The target was UPF0292 protein AF_0905 from Archaeoglobus fulgidus.

Target sequence: MEDYKPFFEAIDELKEKSENGWVVVVEGKKDVRSLRAIGVSGEIVVFTGYASTADTLKDRKVIILTDSDAKGMEIEKGLVEALKTYGKIPDVEIKRKIFSNVRKEISKVEEISAFYEKISGIEL

Starting antibody Fv, numbered sequentially along each chain: VH: QVQLVQSGAEVKKPGASVKVSCKGSGYTFKFYDIHWVRQAPGQRLEWIGEIIVIINIAKYNQKFKGRVTLTVDISASTAYMELSSLRSEDTAVYYCARGNDKIGRALDIWGQGTLVTVSS VL: DVVMTQSPLSLPVTPGEPASISCRSSQSLLHSNGNTYLNWYLQKPGQSPQLLIYGVSNRASGVPDRFSGSGSGTDFTLKISRVEAEDVGVYYCMQALQLPPTFGQGTKVEIK

Here is the predicted structure of the unmutated complex.
């Protein structure tokens, strides 16, 4: 049986930071819906490009939550580099905690709400 | 004023290379992308590639099969396009354009164009 | 590649009359981020292209309000409510959703 406690702890950390002014960056609108379904209540920004997204976020506390696949890692790395030009270091560890603890059952942010519902037994 | 100024016209023989420069002024160069687009006589516009200046990453149209290299010198506010192994069908006007991802990934400022003629 | 198809390819107009240009894409231009990546450019004779409309319907800075864009999904339209002499040139639609970005064939607008 898989131990999902670290996954739930990472989700709780995400929700707490979101409530405390951290902005979450995602790849698309389905990701926004997934995160809202599990209770992420703060600002969520959809990635539109490196320069535009970094400019929007240059004065903010940022969590990067892109998919755990090659494209999502490319976006994450590029956005970290773009934010560095403003002297900002975004949180990339919450994403690692979420996905490393579910061992390839999911790789996309849009899958989080359905997976959460499945393993918790809580209907969202 | 915001502008992009390109290097002058070039005449080349088949098999040679050409390098076109594009100097931006009137704006913060690293906060926008630079795209390269060409137009052969009587033909539609054709996208060659872009350089995402803020992270220094180039993306290319695969049609050019590694014949094109895009680079940037941020300190000089200048982008470069090098096209190698030239053929007669590469004869075209080559444009640089500023990419603005805040407004639909639109090419909102264009250079004046650089005519490249490839003839034997 | 996403194919962009314009019609008509040639559009002779009388000054003061309306003009309409159609652009069709081979697949939807709606991105998962909610944006539709369809832009319009005008290339006046002897000049570089210039941005007219971005994101289907938004006029670029300095573009007169006689220019309007509309459409969704795969079908888009550029309209000029009253054509003026300075509006002559070739109009291009462009998709910026997928690499490579691609242009339509162009629509040559000229005074008849």
């Amino acid at each position: 049986m898989e131990d999902y406690k670290p996954f739930f702890e990472a989700i709780d950390e995400l929700k707490e930071k979101s409530e405390n002014g951290w902005v979450v960056v995602v790849e698309g609108k389905k990701d926004v819906r997934s995160l809202r379904a599990i209770g992420v209540s703060g600002e969520i920004v959809v990635f539109t490009g490196y320069a535009s997204t970094a400019d929007t976020l240059k004065d903010r506390k940022v969590i990067i939550l892109t998919d755990s696949d090659a494209k999502g890692m490319e976006i994450e790395k590029g956005l970290v580099e773009a934010l560095k030009t403003y002297g900002k270091i975004p949180d990339v560890e919450i994403k690692r905690k979420i996905f490393s603890n579910v061992r390839k059952e999911i790789s996309k942010v849009e899958e989080i709400s359905a997976f959460y519902e499945k393993i918790s037994g809580i209907e969202l | 004023q915001v502008q992009l100024v390109q290097s002058g016209a070039e005449v080349k023989k088949p098999g040679a290379s050409v390098k076109v420069s594009c100097k931006g002024s009137g704006y913060t160069f690293k906060f926008y992308d630079i795209h390269w687009v060409r137009q052969a006589p009587g033909q539609r516009l054709e996208w060659i590639g872009e350089i995402i200046v803020i992270i220094n990453i180039a993306k290319y149209n695969q049609k050019f099969k590694g014949r094109v290299t895009l680079t940037v010198d941020i300190s000089a506010s200048t982008a470069y396009m090098e096209l190698s192994s030239l053929r007669s069908e590469d004869t075209a006007v080559y444009y640089c354009a500023r990419g603005n991802d805040k407004i639909g990934r639109a090419l909102d400022i264009w250079g004046q164009g650089t005519l490249v003629t490839v003839s034997s | 590649d996403v194919v962009m198809t314009q019609s008509p390819l040639s559009l002779p107009v009388t000054p003061g009359e309306p003009a309409s240009i159609s652009c069709r894409s081979s697949q939807s231009l709606l991105h998962s981020n909610g944006n539709t990546y369809l832009n319009w450019y005008l290339q006046k004779p002897g000049q570089s292209p210039q941005l007219l409309i971005y994101g289907v319907s938004n006029r670029a800075s300095g573009v007169p309000d006689r220019f309007s864009g509309s459409g969704s999904g795969t079908d888009f339209t550029l309209k000029i409510s009253r054509v003026e002499a300075e509006d002559v040139g070739v109009y291009y639609c462009m998709q910026a959703l997928q690499l490579p970005p691609t242009f339509g064939q162009g629509t040559k607008v000229e005074i008849k």

All structures and outcomes here were computed from models of the interface, and none was measured.

The first trial paired heavy K102H with light N33E, and the antibody was predicted to bind about as strongly as before. The histidine still lay against target S52 and D55, with a hydrogen bond to D55 replacing the lysine's salt bridge. Light N33 had skimmed target E27 to K29 and V46 to T48, whereas the glutamate settled against V46. Heavy D101 lost its contact with target G49. The salt bridge seemed dispensable, at least in this pairing, and neither swap was kept.

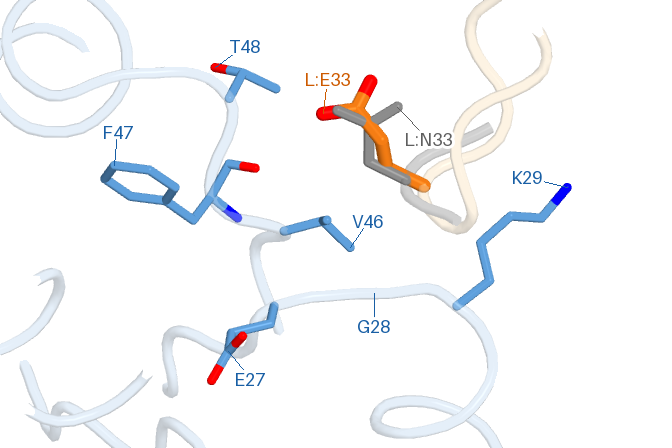
Light N33E near target K29, V46 and F47, with the old side chain gray, the new one orange and target residues blue. Only one of the repeated predictions is pictured each time, with dashes for its possible hydrogen bonds; the text goes by what most predictions agree on, which may be fewer bonds.

Heavy F31Y with heavy I54L gave a large loss in predicted affinity. Heavy F31 had rested against target Y86, and heavy I54 against target Y50, A51 and A82, but the variant could not be placed reliably. An added hydroxyl or a shifted branch might have spoiled a close fit, though the trial could not separate the two.

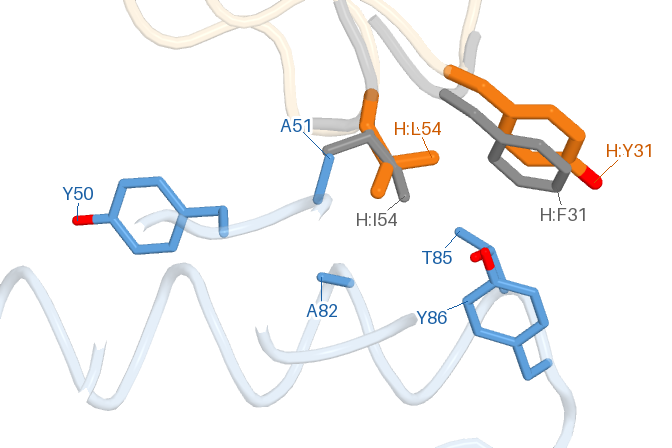
Heavy F31Y and I54L with target Y50, A51, A82, T85 and Y86.

When heavy D101L was introduced, modelled binding declined sharply. This CDR-H3 aspartate had sat against target G49 and S52, hydrogen bonding to both the backbone and side chain of S52. A leucine side chain could make neither bond, which probably explained why no dependable binding mode emerged.

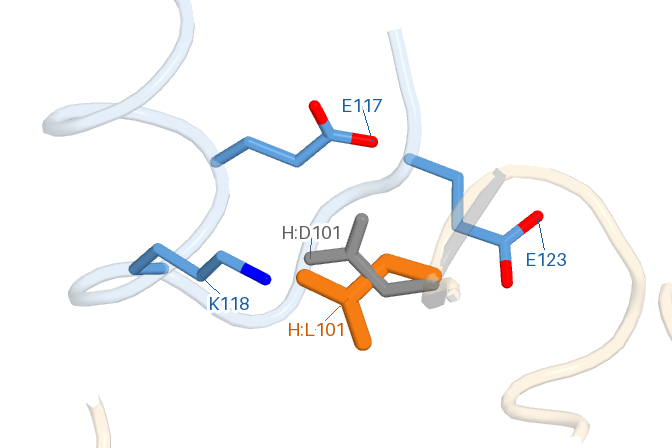
Heavy D101L near target E117, K118 and E123, with the old binder overlaid on the new pose.

The variant carrying heavy D101L and K102V was expected to associate far less readily than the parent sequence. It gave up the aspartate that bonded to target S52 and the lysine that paired with target D55, and its placement was uncertain. Since D101L had been so damaging alone, little could be learned about the valine.

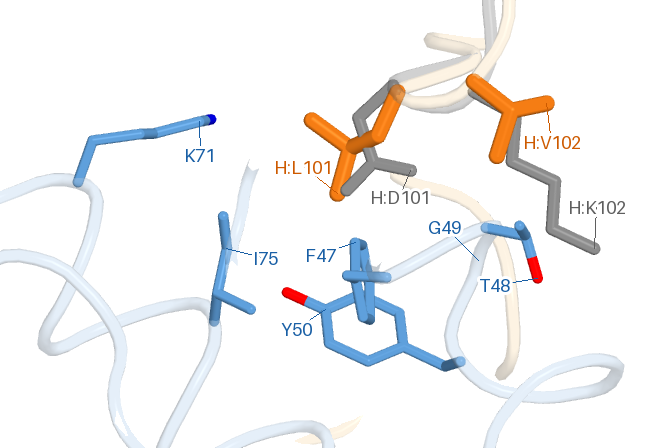
Heavy D101L and K102V near target F47 to Y50, K71 and I75, with the old binder overlaid on the new pose.

Set against the parent sequence, heavy I54F with light G34L and N35W was far inferior in computed binding. Light G34 had only grazed target K29, and light N35 target T48, while heavy I54 occupied the patch around target Y50 and A82. All three swaps added bulk, so crowding was plausible, but there was no trustworthy complex in which to locate it.

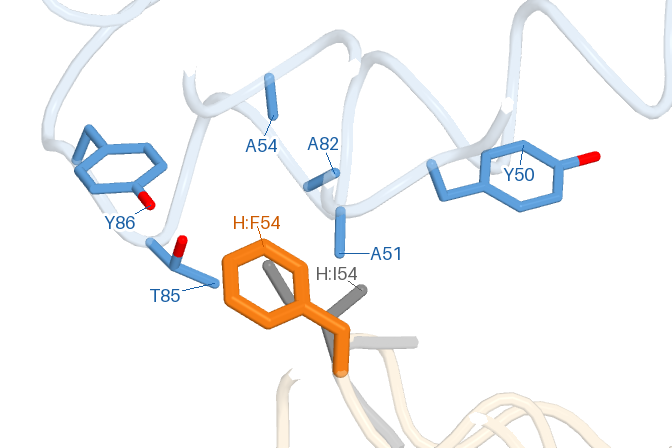
Heavy I54F with target Y50, A51, A82 and Y86.

Edited by heavy D101S, the antibody was predicted to bind much less strongly. No convincing arrangement replaced the aspartate's hold on target G49 and S52. Polarity alone was apparently insufficient, perhaps because serine lacked the reach and charge of a carboxylate.

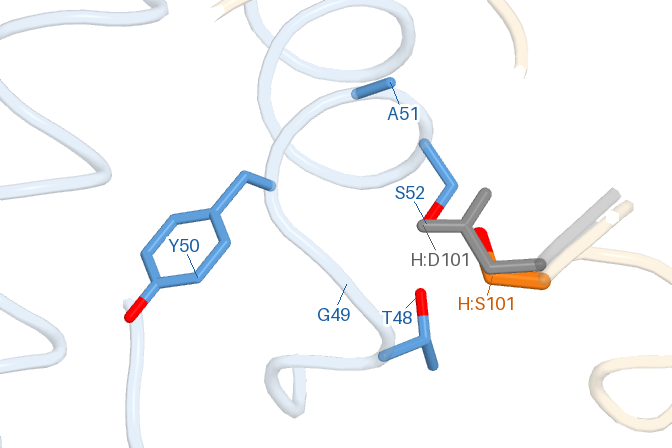
Heavy D101S with target T48 through S52.

Heavy I54S with light N33I and G34E brought a steep drop in computed affinity. Serine removed the hydrophobic side chain that had met target Y50, A51 and A82, while the light swaps changed the chemistry of a loop that had brushed target K29. The new orientation was unreliable, and no one swap could be blamed.

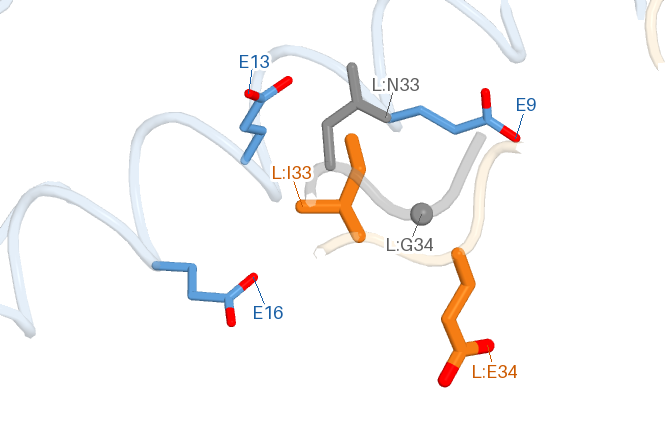
Light N33I and G34E near target E9, E13 and E16, with the old binder overlaid on the new pose.

With heavy D101H in the parent sequence, predicted binding fell heavily. The model found no secure position for the antibody. Although capable of hydrogen bonding, the larger, mostly neutral ring was presumably a poor substitute for a carboxylate beside target S52. The starting design remained the parent sequence.

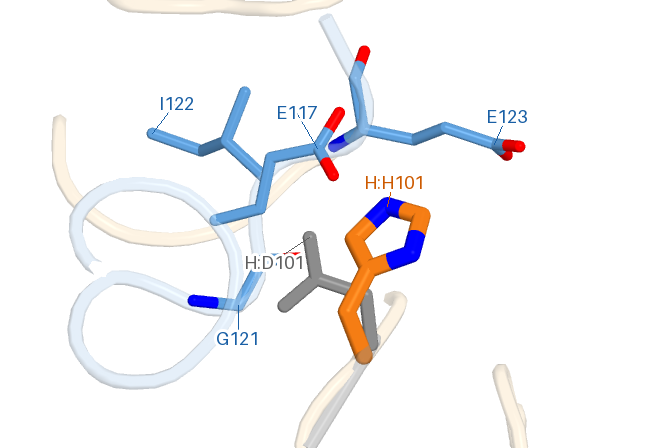
Heavy D101H near target E117 and G121 to E123, with the old binder overlaid on the new pose.

The heavy T28N and F31M variant was expected to associate more readily than the parent sequence. Heavy T28 had made no lasting contact, whereas the asparagine just reached target T85. Heavy F31 had leaned on target Y86, but methionine lay against A51, A82 and T85, perhaps because a flexible chain followed that helical surface better than a ring. Nearby, heavy I54 exchanged target A51 for E81, and heavy I55 moved from target Y50 and G78 to E74 and K77. Neither swap could be credited alone, and both were carried forward.

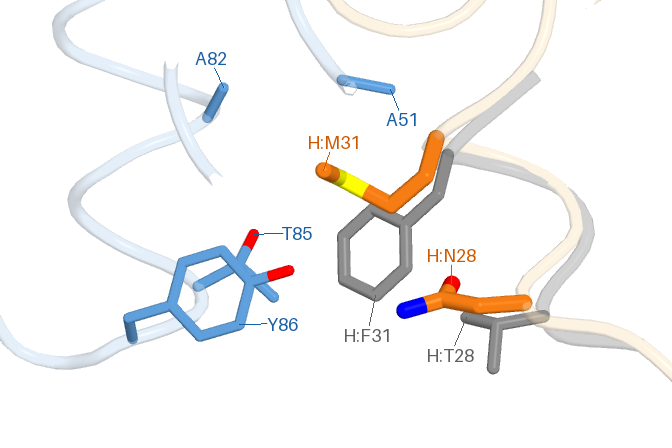
Heavy T28N and F31M with target A51, A82, T85 and Y86, with the old binder overlaid on the new pose.

Compared with this new parent sequence, heavy R105W was far inferior in modelled binding. The arginine had no persistent target contact and the variant had no well-defined pose, so the contacts did not explain the loss.

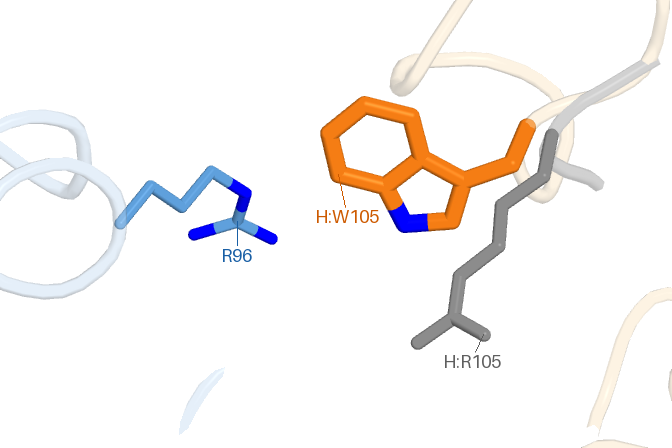
Heavy R105W near target R96, with the old binder overlaid on the new pose.

Given heavy R105W together with light A96S and P101R, the antibody was predicted to bind more strongly. Unlike the arginine, the tryptophan rested on target G49, where the absence of a side chain could let a broad ring approach the backbone. Neither light position engaged the target steadily before or after. Because the tryptophan had fared so badly alone, one or both CDR-L3 swaps probably helped accommodate it. All three joined the parent sequence.

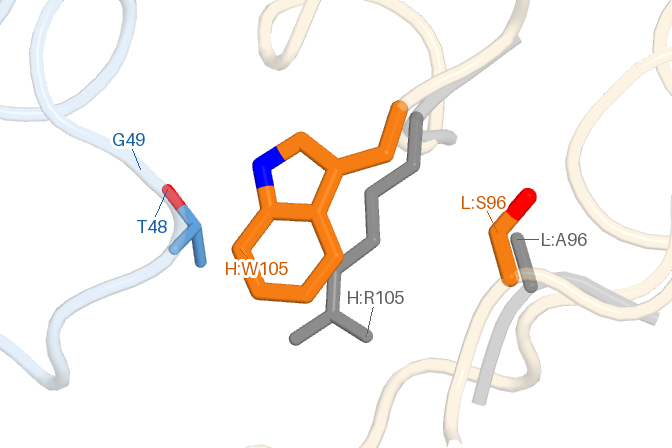
Heavy R105W and light A96S with target T48 and G49.

Heavy N28T, M31F and I57L together produced a loss in predicted affinity. The restored threonine lost the faint contact with target T85, while phenylalanine kept methionine's partners and added target Y86. Leucine met target E74 as isoleucine had, and heavy K30 gained packing and a hydrogen bond with target T85. These contacts offered no clear reason for the decline. The result fitted the earlier preference for heavy N28 and M31, although I57L could have contributed, and the swaps were dropped.

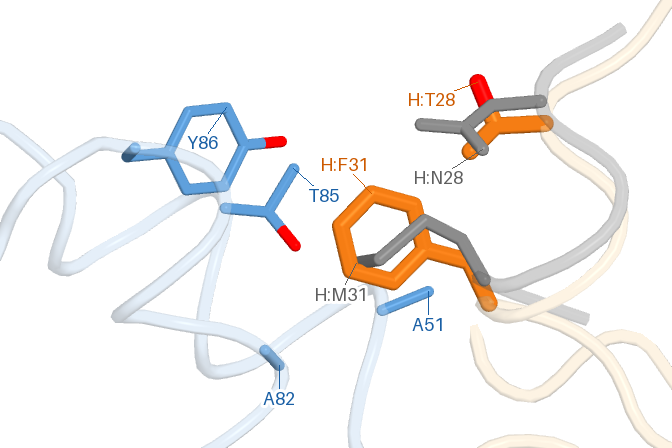
Heavy N28T and M31F with target A51, A82, T85 and Y86.

When light L97V was introduced, computed binding improved. Neither side chain made steady contact with the target, and the only contact change was that heavy M31 left target T85. That did not account for the gain, which may have arisen indirectly through the shape of CDR-L3. The valine was kept.

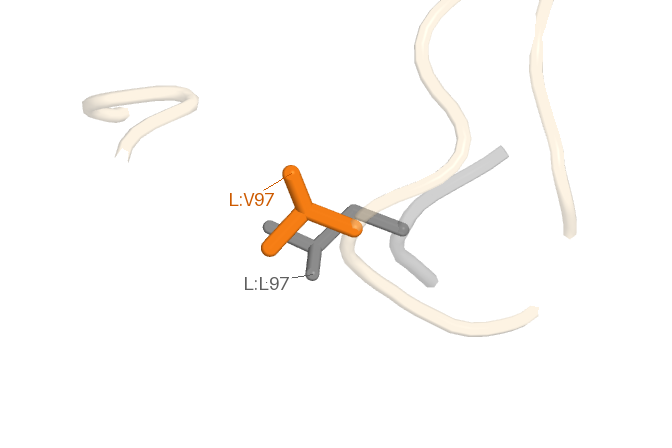
Light L97V, with no target residue close enough to be drawn.

The heavy K102L variant was expected to associate less readily than the parent sequence. By then the lysine lay against target A51 and S52 without its original salt bridge, and leucine preserved both contacts. Heavy K30 gained a salt bridge to target E81, but heavy D101 lost its hydrogen bond to the target S52 side chain. Disturbing that neighbouring aspartate was a plausible cause, and the lysine stayed.

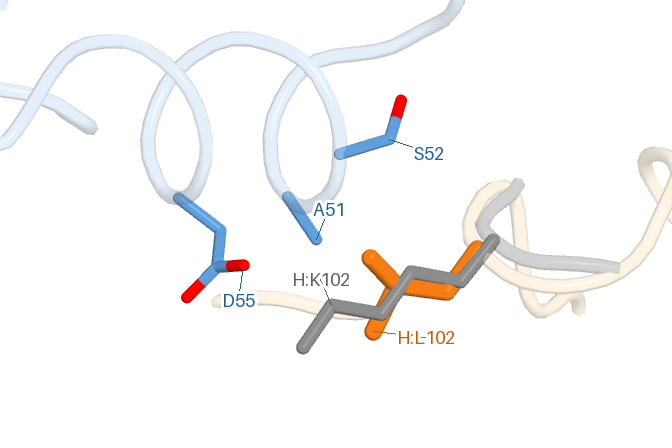
Heavy K102L with target A51, S52 and D55.

Against the parent sequence, heavy I55E with D101F was greatly inferior in predicted binding. Heavy D101 had been hydrogen bonding to the backbone of target Y50, A51 and S52 and to the S52 hydroxyl, which a phenyl ring could not do. Heavy I55 had lain along target E74 and K77, where a glutamate risked repulsion from E74. No credible complex formed, and losing the aspartate might have been enough by itself.

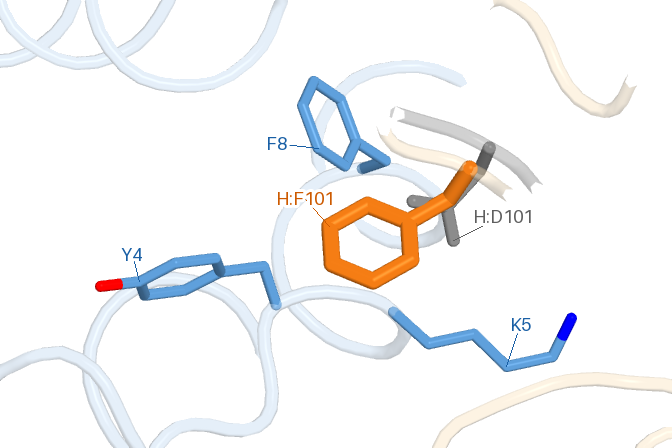
Heavy D101F near target Y4, K5 and F8, with the old binder overlaid on the new pose.

With heavy I55Y alone, the antibody was predicted to bind much more weakly. Isoleucine had probably fitted against the aliphatic stems of target E74 and K77, and tyrosine may have been too large for that space. The variant's position was too uncertain to confirm this.

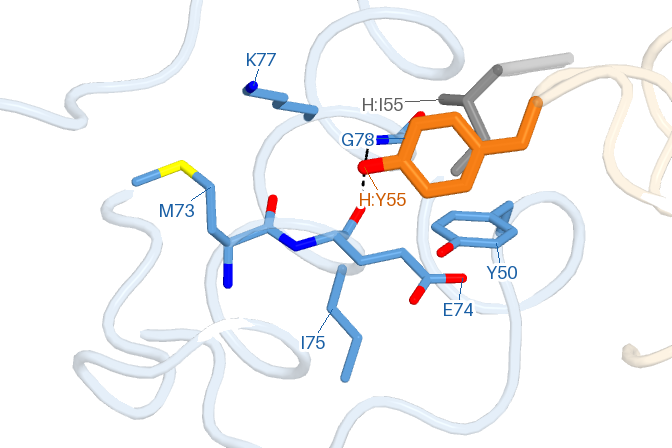
Heavy I55Y with target Y50, E74, K77 and G78.

The best design carried heavy T28N, F31M and R105W with light A96S, L97V and P101R. Its interface was confidently modelled, and its predicted binding was far better than that of the starting antibody.

Final sequence: VH: QVQLVQSGAEVKKPGASVKVSCKGSGYNFKMYDIHWVRQAPGQRLEWIGEIIVIINIAKYNQKFKGRVTLTVDISASTAYMELSSLRSEDTAVYYCARGNDKIGWALDIWGQGTLVTVSS VL: DVVMTQSPLSLPVTPGEPASISCRSSQSLLHSNGNTYLNWYLQKPGQSPQLLIYGVSNRASGVPDRFSGSGSGTDFTLKISRVEAEDVGVYYCMQSVQLPRTFGQGTKVEIK

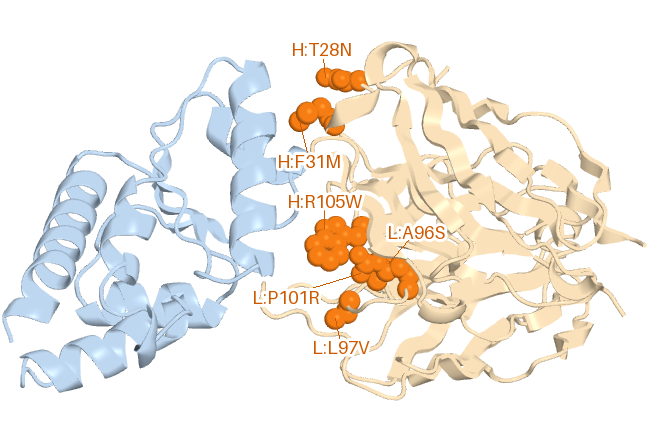
The final complex, with the target pale blue, the binder pale orange and side chains that differ from the start as orange spheres.

Most clearly, the predictions favored aspartate at heavy 101, hydrogen bonded to target Y50 through S52, where a loop entered a helix and exposed backbone amides would suit a carboxylate. Leucine, serine and histidine were each very costly there, and lysine was preferred to leucine at heavy 102. Across the adjoining surface, the favored design used nonaromatic hydrophobic side chains: heavy M31 on target A51 and A82, heavy I52 and I54 around target Y50, and heavy I55 and I57 by target E74, which also formed a salt bridge with heavy K59. Tyrosine at heavy 55 was disfavored, as was every combination that replaced heavy I54.

Backbone hydrogen bonds completed the site, from light S32 to target K29, light N33 to target F47, and heavy W105 to target T48. That tryptophan was favored only when accompanied by light S96 and R101, and valine was preferred at light 97, so the predictions also rewarded CDR-L3 choices that made no steady contact with the target.